# Minibinder design against a Bordetella DUF3806 protein

The target is a DUF3806 domain-containing protein from Bordetella, possibly just one domain of it.

Target sequence: MDPKIEALSPAEQQLLDDQFAHADELVQSHTRKPLDGSHEDLVALQRLLDTKTIEPEAQYTLESLGVAFGRVFTKQFPAYHWCMVEDEFGRDPAVQYKQTSLLVFPSQMLLKRVEERTPFTVPGLYEEMRIQLDDIRNEHFPGE

Starting binder sequence: MIKKKKKIVTIDVPDPKLKAKVIYFLRRSSIIPFSPGEISFTVPGASEKELDELLKIIEEILK

Here is the predicted structure of the unmutated complex.
Amino acid sequence: MDPKIEALSPAEQQLLDDQFAHADELVQSHTRKPLDGSHEDLVALQRLLDTKTIEPEAQYTLESLGVAFGRVFTKQFPAYHWCMVEDEFGRDPAVQYKQTSLLVFPSQMLLKRVEERTPFTVPGLYEEMRIQLDDIRNEHFPGE
Amino acid sequence: MIKKKKKIVTIDVPDPKLKAKVIYFLRRSSIIPFSPGEISFTVPGASEKELDELLKIIEEILK
């Protein structure tokens, strides 16, 4: 069964806002500059991760950094928007291209890579995500 | 059947229960699943070796 793609409820929007605020607090404690959704946020997130003060098991914090990461993308590319994706395994926030089945899960992207100790940079991961989303969009949704 | 093109992997998964398992597994990898009977995805920043390792895990799920 394919997952359900649904709009955020007001409570779910508030939850994402709270996660963004959590990420913003942490970044400000290290950089003294707030997140504003610009590309500079990617550098700020990278600097925070470079401090090694965030435990790999800190799931809520790492998901919150992923929400901030995803917000940079949706601000740059308004054709992508936040949604909820639900199946028998759970309900998670995602970013959807228009009303297609093209999805990415930014809240999981940083968490997974930190958990698994996969080498990456936040700006590099963002650029790879942008390129690969463009490639799969052009292949599978060329008229959208 | 598994196809690769420009780091885009496409998998035929006609069994809807197995499809749901593969989508759930891929969700944590920042995947883009879609199409009836089929999943297409990429993993941002993954090397070809990392992608091949991921495909081995998916093949185990599909057994």
């Amino acid at each position: 069964m394919d997952p359900k793609i649904e709009a955020l409820s007001p409570a779910e929007q508030q939850l994402l806002d709270d996660q963004f605020a959590h990420a913003d607090e942490l970044v400000q404690s290290h950089t003294r500059k707030p997140l504003d959704g610009s590309h500079e946020d990617l550098v700020a997130l990278q600097r925070l991760l470079d401090t090694k003060t965030i435990e790999p098991e800190a799931q809520y914090t790492l998901e919150s950094l992923g929400v901030a990461f995803g917000r940079v993308f949706t601000k740059q590319f308004p054709a992508y928007h936040w949604c909820m994706v639900e199946d028998e395994f759970g309900r998670d926030p995602a970013v959807q291209y228009k009303q297609t089945s093209l999805l990415v899960f930014p809240s999981q992207m940083l968490l997974k890579r930190v958990e698994e100790r996969t080498p990456f940079t936040v700006p590099g991961l963002y650029e790879e995500m942008r390129i690969q989303l463009d490639d799969i969009r052009n292949e599978h949704f060329p008229g959208e | 059947m598994i196809k690769k093109k420009k780091k885009i992997v496409t998998i035929d998964v006609p069994d809807p229960k197995l499809k749901a398992k593969v989508i759930y597994f891929l969700r944590r990898s920042s995947i883009i699943p879609f199409s009836p009977g089929e999943i297409s995805f990429t993993v941002p920043g993954a090397s070809e070796k990392e992608l091949d390792e991921l495909l081995k895990i998916i093949e185990e799920i599909l057994k």

Every structure and outcome here is predicted by a model, and no binding has been measured.

## Mutant 1

The starting binder, which is the initial reference, receives three replacements: R to D at position 27 in the first helix, S to V at position 40 in the third strand, and G to E at position 45 in a loop. The original residues have no assignable contacts because the binder cannot be placed reliably on the target.

The mutant ranks lower and is dropped. Its placement is also uncertain, so no contact explains the result.

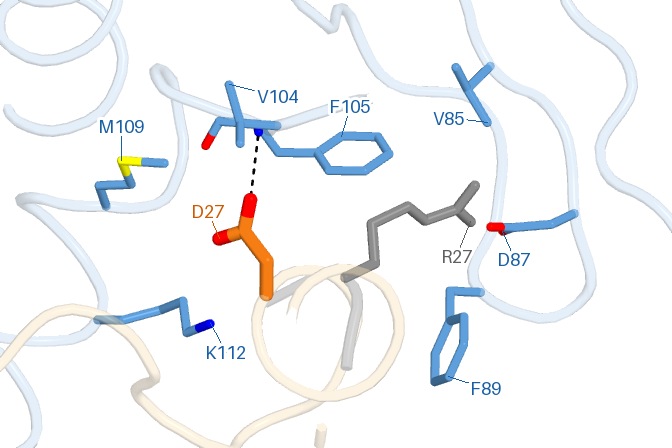
R to D at binder position 27 near target D87, F105 and K112, with the old side chain gray, the new one orange and target residues blue. In every panel, a dashed line is a polar contact in that particular model; a bond that most other predictions lack is treated as absent in the text.

## Mutant 2

The replacement is S to Y at position 29, in the first helix. The serine has no dependable contacts in the unsettled starting complex.

This mutant ranks higher and becomes the reference. Y29 lies against target K112 and E116 and hydrogen-bonds to both, while its backbone bonds to target R113. Tyrosine probably suits this charged helix because its ring can rest on long side chains while its hydroxyl reaches their polar tips.

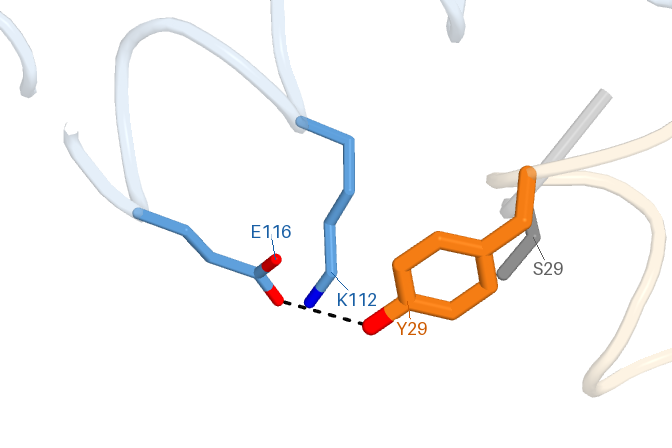
S to Y at binder position 29, with target K112 and E116.

## Mutant 3

K to E at position 19 reverses a charge in the first helix. The lysine forms a salt bridge with target D2.

The result ranks lower, and K19 stays. The model no longer places the binder with confidence. A likely cause is that an attraction to target D2 has been exchanged for repulsion.

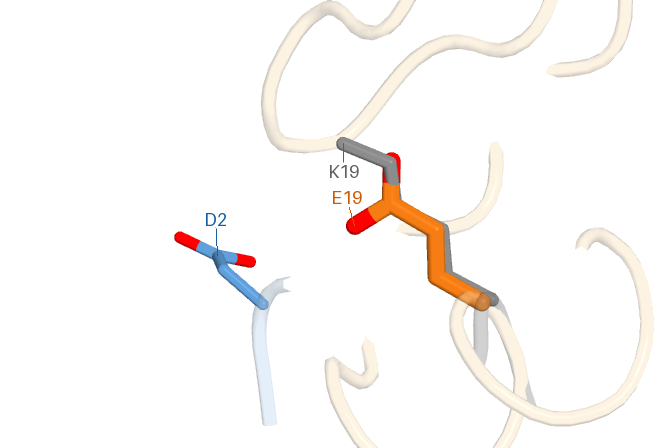
K to E at binder position 19, with target D2.

## Mutant 4

Next comes R to P at position 28, late in the first helix. The arginine rests against target K112, bringing like charges together.

The mutant ranks far higher and takes over as the reference. P28 fits against target Q108 and K112, with a backbone hydrogen bond to target R113, although binder P33 loses contact with target L102. Relief of the repulsion probably helps, and proline's rigid ring may also steady the end of the helix.

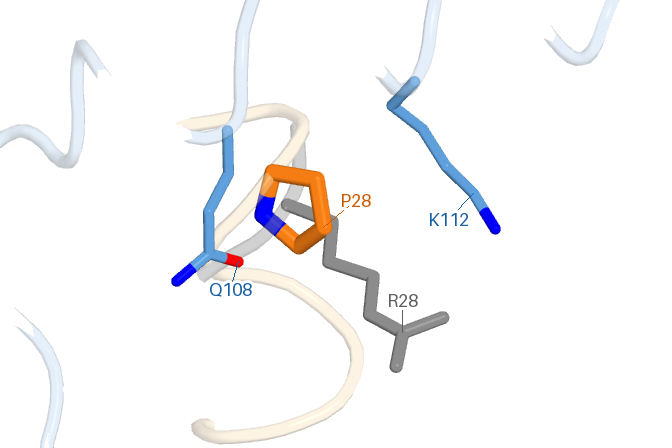
R to P at binder position 28, with target Q108 and K112.

## Mutant 5

R to K at position 27 keeps the positive charge on this helix residue. The arginine forms salt bridges with target D87 and D92 and leans on target F105.

Lysine ranks higher and is carried forward. It has the same partners, so its own contacts do not explain the gain. Elsewhere, binder I31 trades target L102 for M129, binder P33 regains target L102, and binder I23 leaves target P3. The smaller charged group may let the binder settle differently.

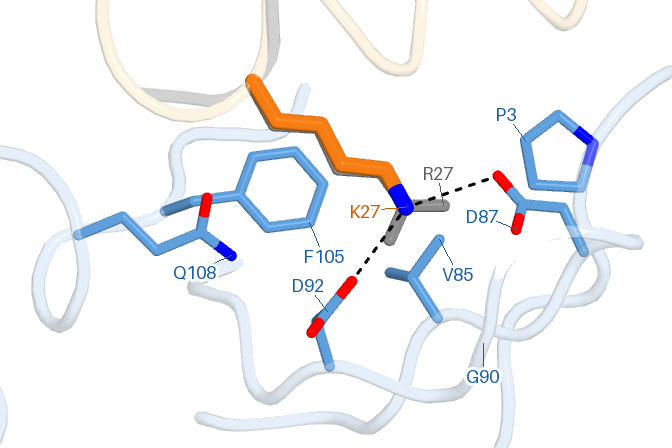
R to K at binder position 27, with target D87, D92 and F105.

## Mutant 6

The second strand takes three replacements: P to A at position 33, F to I at position 34, and S to L at position 35. P33 contacts target L102, I136, H140 and F141. F34 touches target P3, S101 and L103 and hydrogen-bonds through its backbone to S101. S35 only grazes target H140.

Together they rank far higher and give a new reference. A33 retains target I136 and F141, I34 meets target D2 and P3 while keeping the bonds to S101, and L35 covers target H140 and F141. Removing proline may regularize the strand, and leucine offers the aromatic rings a nonpolar partner, but the credit cannot be divided among the three.

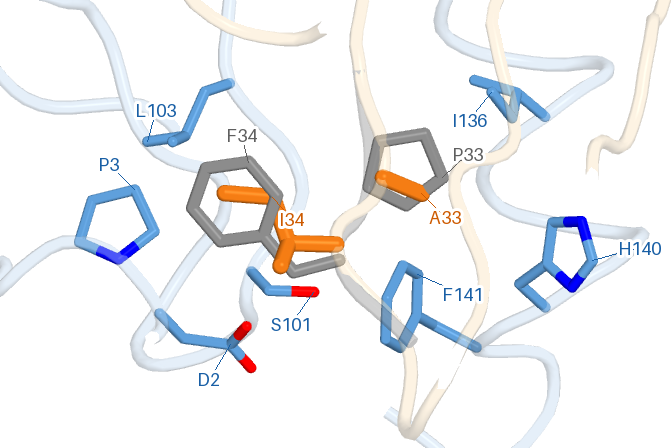
P to A at binder position 33 and F to I at position 34, with target P3, S101, I136 and F141.

## Mutant 7

The replacement is A to L at position 20, in the first helix, where alanine just brushes target E88 and F89.

The ranking is about level, and the reference keeps A20. Leucine reaches target P3, D87, E88 and F89. The added contact may be worth little because this patch is partly acidic, a mixed setting for a hydrocarbon side chain.

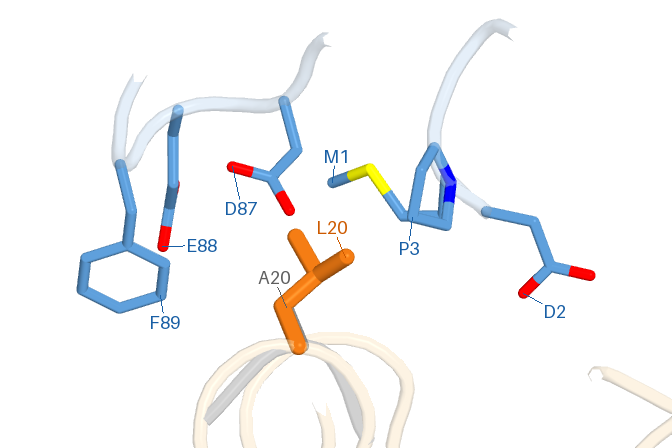
A to L at binder position 20, with target P3, D87, E88 and F89.

## Mutant 8

I to V at position 31 shortens a side chain in the second strand. The isoleucine nestles among target V104, M129, Q132 and L133.

The mutant ranks about the same and is not adopted. V31 keeps target V104 and L133 and exchanges M129 and Q132 for I136. Binder T42 and P44 pick up target I136 and Q132, respectively, while binder A33 loses I136. This mostly nonpolar site seems to accommodate either branched residue through small adjustments.

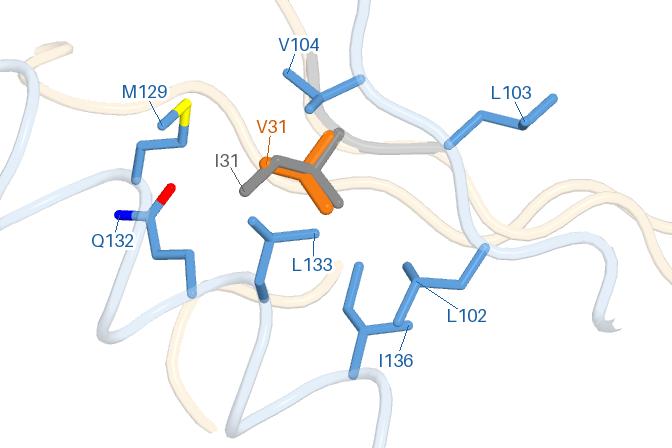
I to V at binder position 31, with target V104, M129, L133 and I136.

## Mutant 9

This mutant combines A to K at position 20, Y to S at position 29, and I to F at position 34. A20 skims target E88 and F89, Y29 engages target K112, R113 and E116, and I34 touches target D2 and P3 while bonding to S101.

It ranks far lower and is discarded. K20 gains a salt bridge to target E88, and F34 adds target I5, S101 and L103 as packing partners but loses the backbone pairing with S101. S29 keeps only the backbone bond to target R113, and binder P28 loses its own. Given mutant 2, removing the tyrosine is a plausible cause, though it is not isolated here.

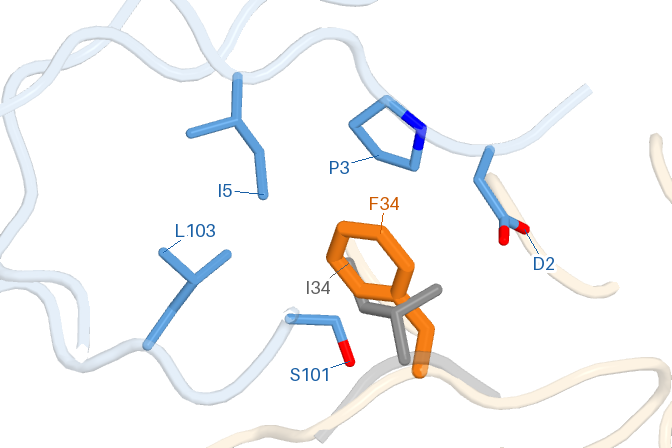
I to F at binder position 34, with target D2, P3, I5, S101 and L103.

## Mutant 10

T to S at position 42 removes a methyl group in the third strand. The threonine rests on target Q132 and hydrogen-bonds to it.

The ranking hardly moves, so T42 remains. Serine still touches target Q132 but lacks the hydrogen bond, which suggests that this bond contributes little.

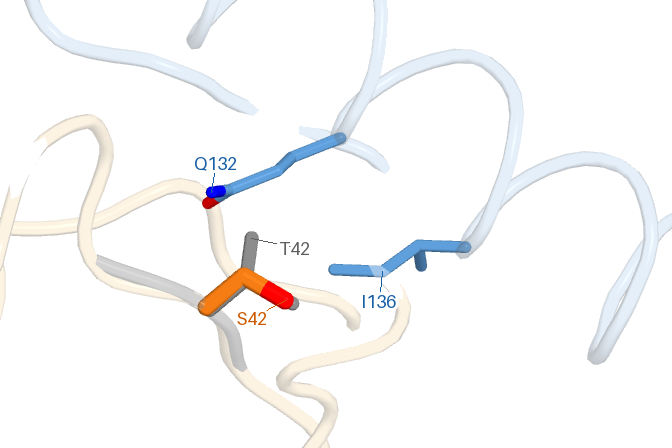
T to S at binder position 42, with target Q132 and I136.

## Mutant 11

The replacements are S to G at position 30, I to M at position 32, and P to S at position 44. S30, in a loop, lightly touches target L103, V104 and F105. I32, in the second strand, pairs its backbone with target L103. P44, in another loop, sits on target M109, E128 and M129, with a backbone bond to R113.

The combination ranks lower, leaving the reference unchanged. G30 makes little contact, M32 keeps the pairing and adds target F105, and S44 keeps its backbone bond but trades proline's packing for hydrogen bonds to target Q132. Lost nonpolar contact or looser loops could be responsible, but the effects cannot be separated.

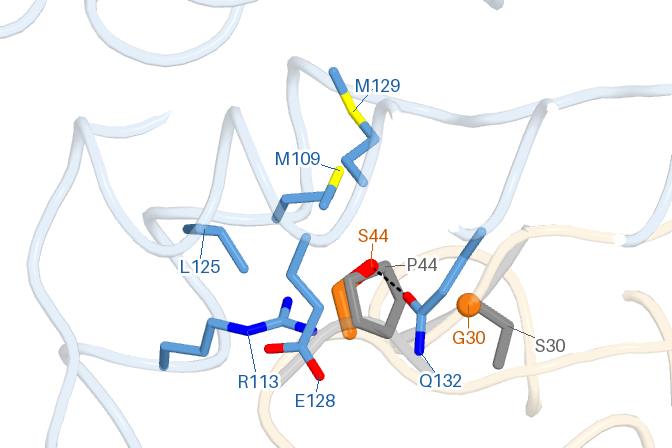
P to S at binder position 44 and S to G at position 30, with target M109, R113, M129 and Q132.

## Mutant 12

Here the binder receives K to E at position 3, I to V at position 39, and T to S at position 42. Neither K3, in a loop, nor I39, in the third strand, touches the target consistently. T42 hydrogen-bonds to target Q132.

The mutant ranks alongside the reference and is set aside. E3 and V39 also lack lasting contacts, and S42 behaves as in mutant 10. Even a charge reversal appears harmless at a position away from the interface.

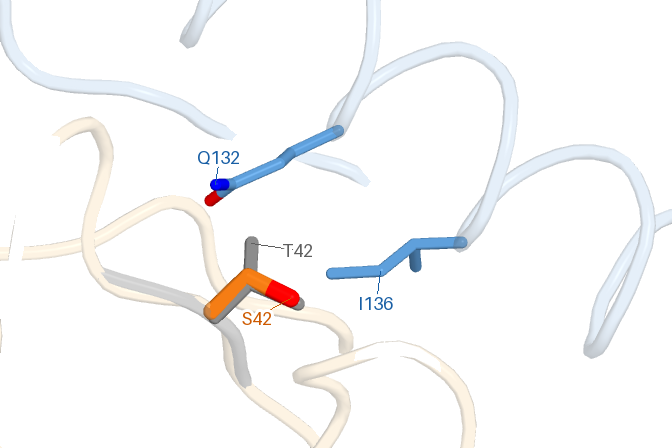
T to S at binder position 42, with target Q132 and I136.

## Mutant 13

Y to H at position 24 alters a ring in the first helix that lies against target F89.

There is little change in rank, and Y24 is retained. Histidine also meets target F89, so a smaller aromatic ring seems sufficient.

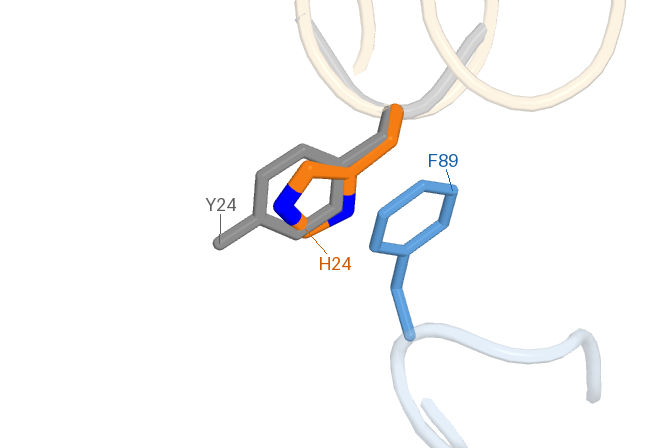
Y to H at binder position 24, with target F89.

## Mutant 14

The replacement is S to F at position 30, the loop residue with only glancing contact to target L103, V104 and F105.

Phenylalanine ranks far lower and is rejected. It makes no firmer contact, while binder P28 loses target Q108 and its bond to R113, and binder K21 leaves target F89. The bulky ring may distort the turn between helix and strand, displacing residues that do engage the target.

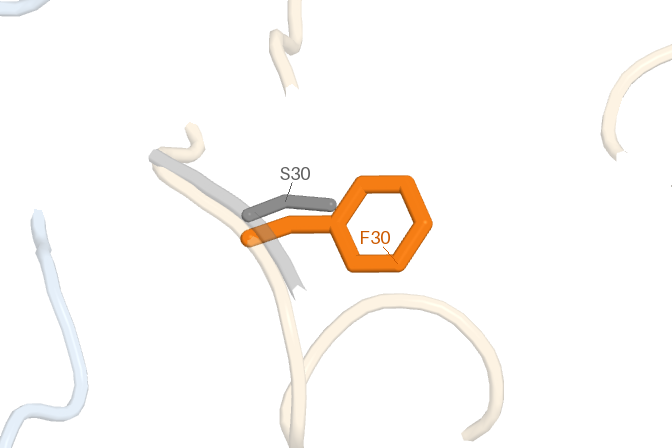
S to F at binder position 30, with no target residue near enough to draw.

## Mutant 15

S to A at position 30 removes the hydroxyl from the same serine, at the margin of target L103, V104 and F105.

This one ranks roughly level, and the serine stays. A30 brushes target L103 and V104, and the backbones of binder V43 and G45 gain bonds to target Q132. Taken with mutant 14, this suggests that small size matters more than the hydroxyl.

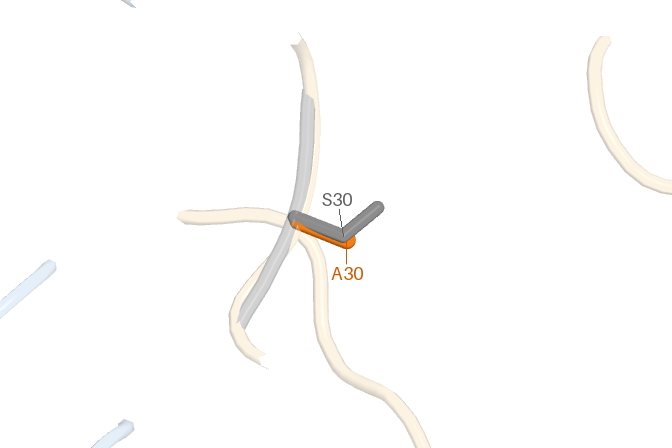
S to A at binder position 30, with no target residue near enough to draw.

## Mutant 16

K to E at position 21 reverses a charge in the first helix, where lysine lies along target F89.

The rank is essentially unchanged, and the reference stands. Glutamate keeps the contact, probably through the hydrocarbon stem that both residues have. Unlike position 19, this position has no salt bridge with the target to lose.

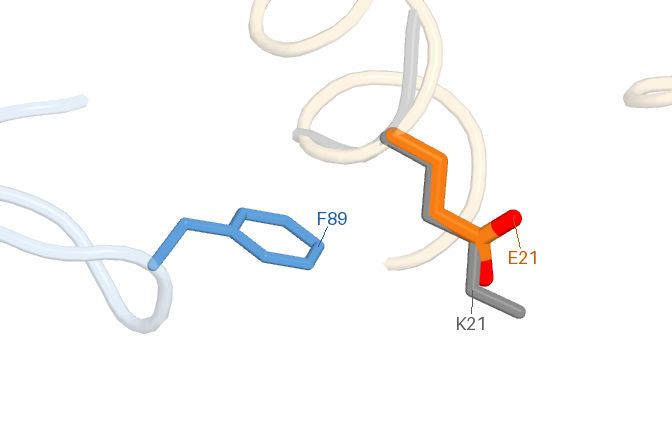
K to E at binder position 21, with target F89.

## Mutant 17

The replacement is P to L at position 44. This loop proline contacts target M109, E128 and M129, and its backbone bonds to target R113.

Leucine ranks about equal and is not carried forward. It preserves the backbone bond and covers target E128, M129 and Q132, while binder T42 loses its hydrogen bond to Q132. Another nonpolar side chain apparently serves as well as the proline ring.

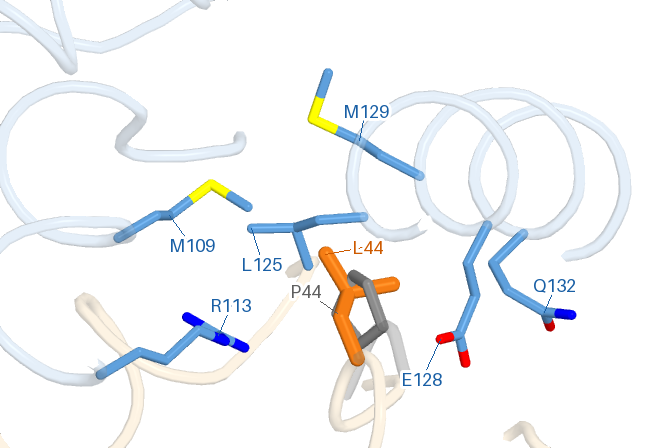
P to L at binder position 44, with target R113, E128, M129 and Q132.

## Mutant 18

P to D at position 44 puts an acid in place of the same proline, which rests on target M109, E128 and M129 and bonds to R113.

The mutant ranks far lower, so P44 is kept. D44 hydrogen-bonds to target Q132 but sits near the like charge of E128 and abandons both methionines. The backbones of binder positions 44 and 29 also lose their bonds to target R113. Repulsion and lost nonpolar packing probably outweigh the new bond.

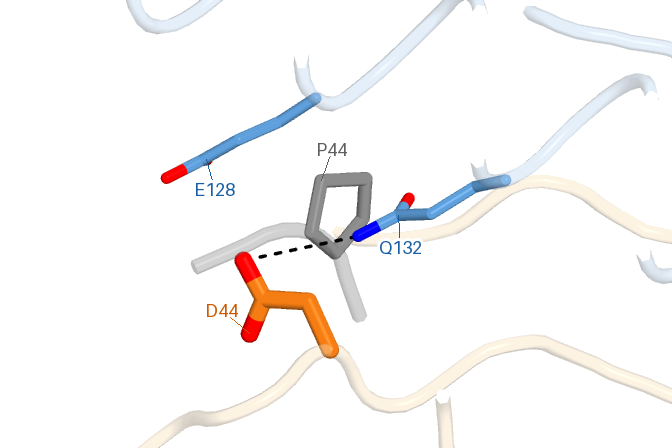
P to D at binder position 44, with target E128 and Q132 and the old binder laid onto the new pose.

## Mutant 19

E to M at position 50 changes a residue in the second helix that scarcely reaches target T118.

The two designs rank about the same, and E50 stays. Methionine settles against target T118, but this contact may be too peripheral to matter.

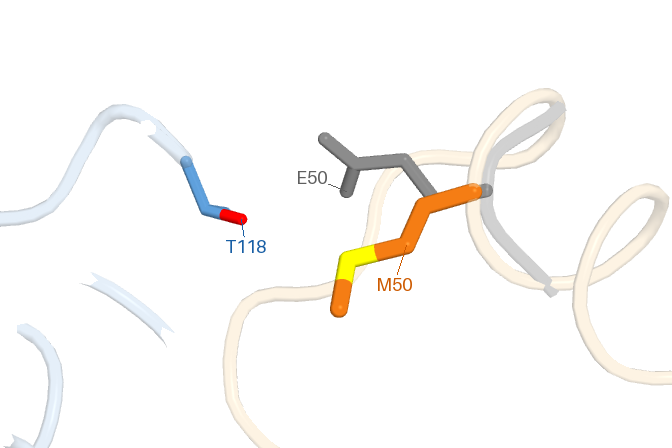
E to M at binder position 50, with target T118.

## What the target wants from a binder

The best design overall is mutant 6, which ranks far higher than the start and has a confidently predicted interface. It differs from the start at binder K27, P28, Y29, A33, I34 and L35.

Final binder sequence: MIKKKKKIVTIDVPDPKLKAKVIYFLKPYSIIAILPGEISFTVPGASEKELDELLKIIEEILK

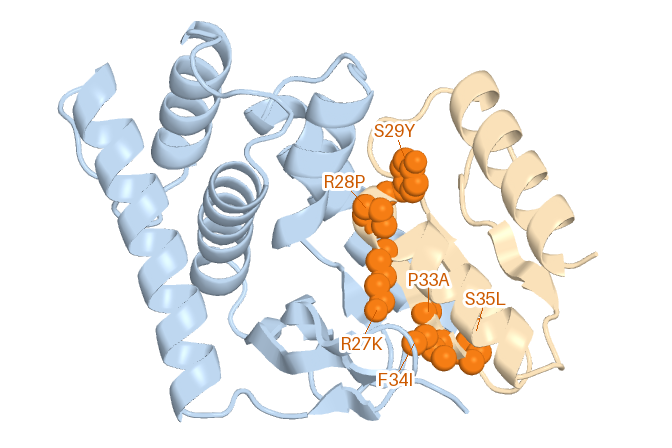
The final complex, with the target pale blue, the binder pale orange and side chains that differ from the start as orange spheres.

Along the binder's first helix, the predictions favor matching the target's local charge. Lysines at positions 19 and 27 face target D2 and the D87/D92 pair, respectively. Beside target K112, they favor an uncharged proline at position 28 and a tyrosine at position 29 that also bonds to target E116.

In the second strand, the favored arrangement pairs the backbones of binder positions 32 and 34 with target L103 and S101. Isoleucine or valine at position 31 meets target V104 and L133, while binder A33, I34 and L35, supported only as a set, extend the nonpolar contact to target P3, I136, H140 and F141. The predictions also favor a small residue at position 30 and proline or leucine at position 44, against target M129.

They disfavor an acid at binder position 19 or 44, arginine at position 28 and a bulky ring at position 30. Positions 21, 24 and 42 tolerate the replacements tried, and extra contact from position 20 or 50 brings no clear predicted benefit.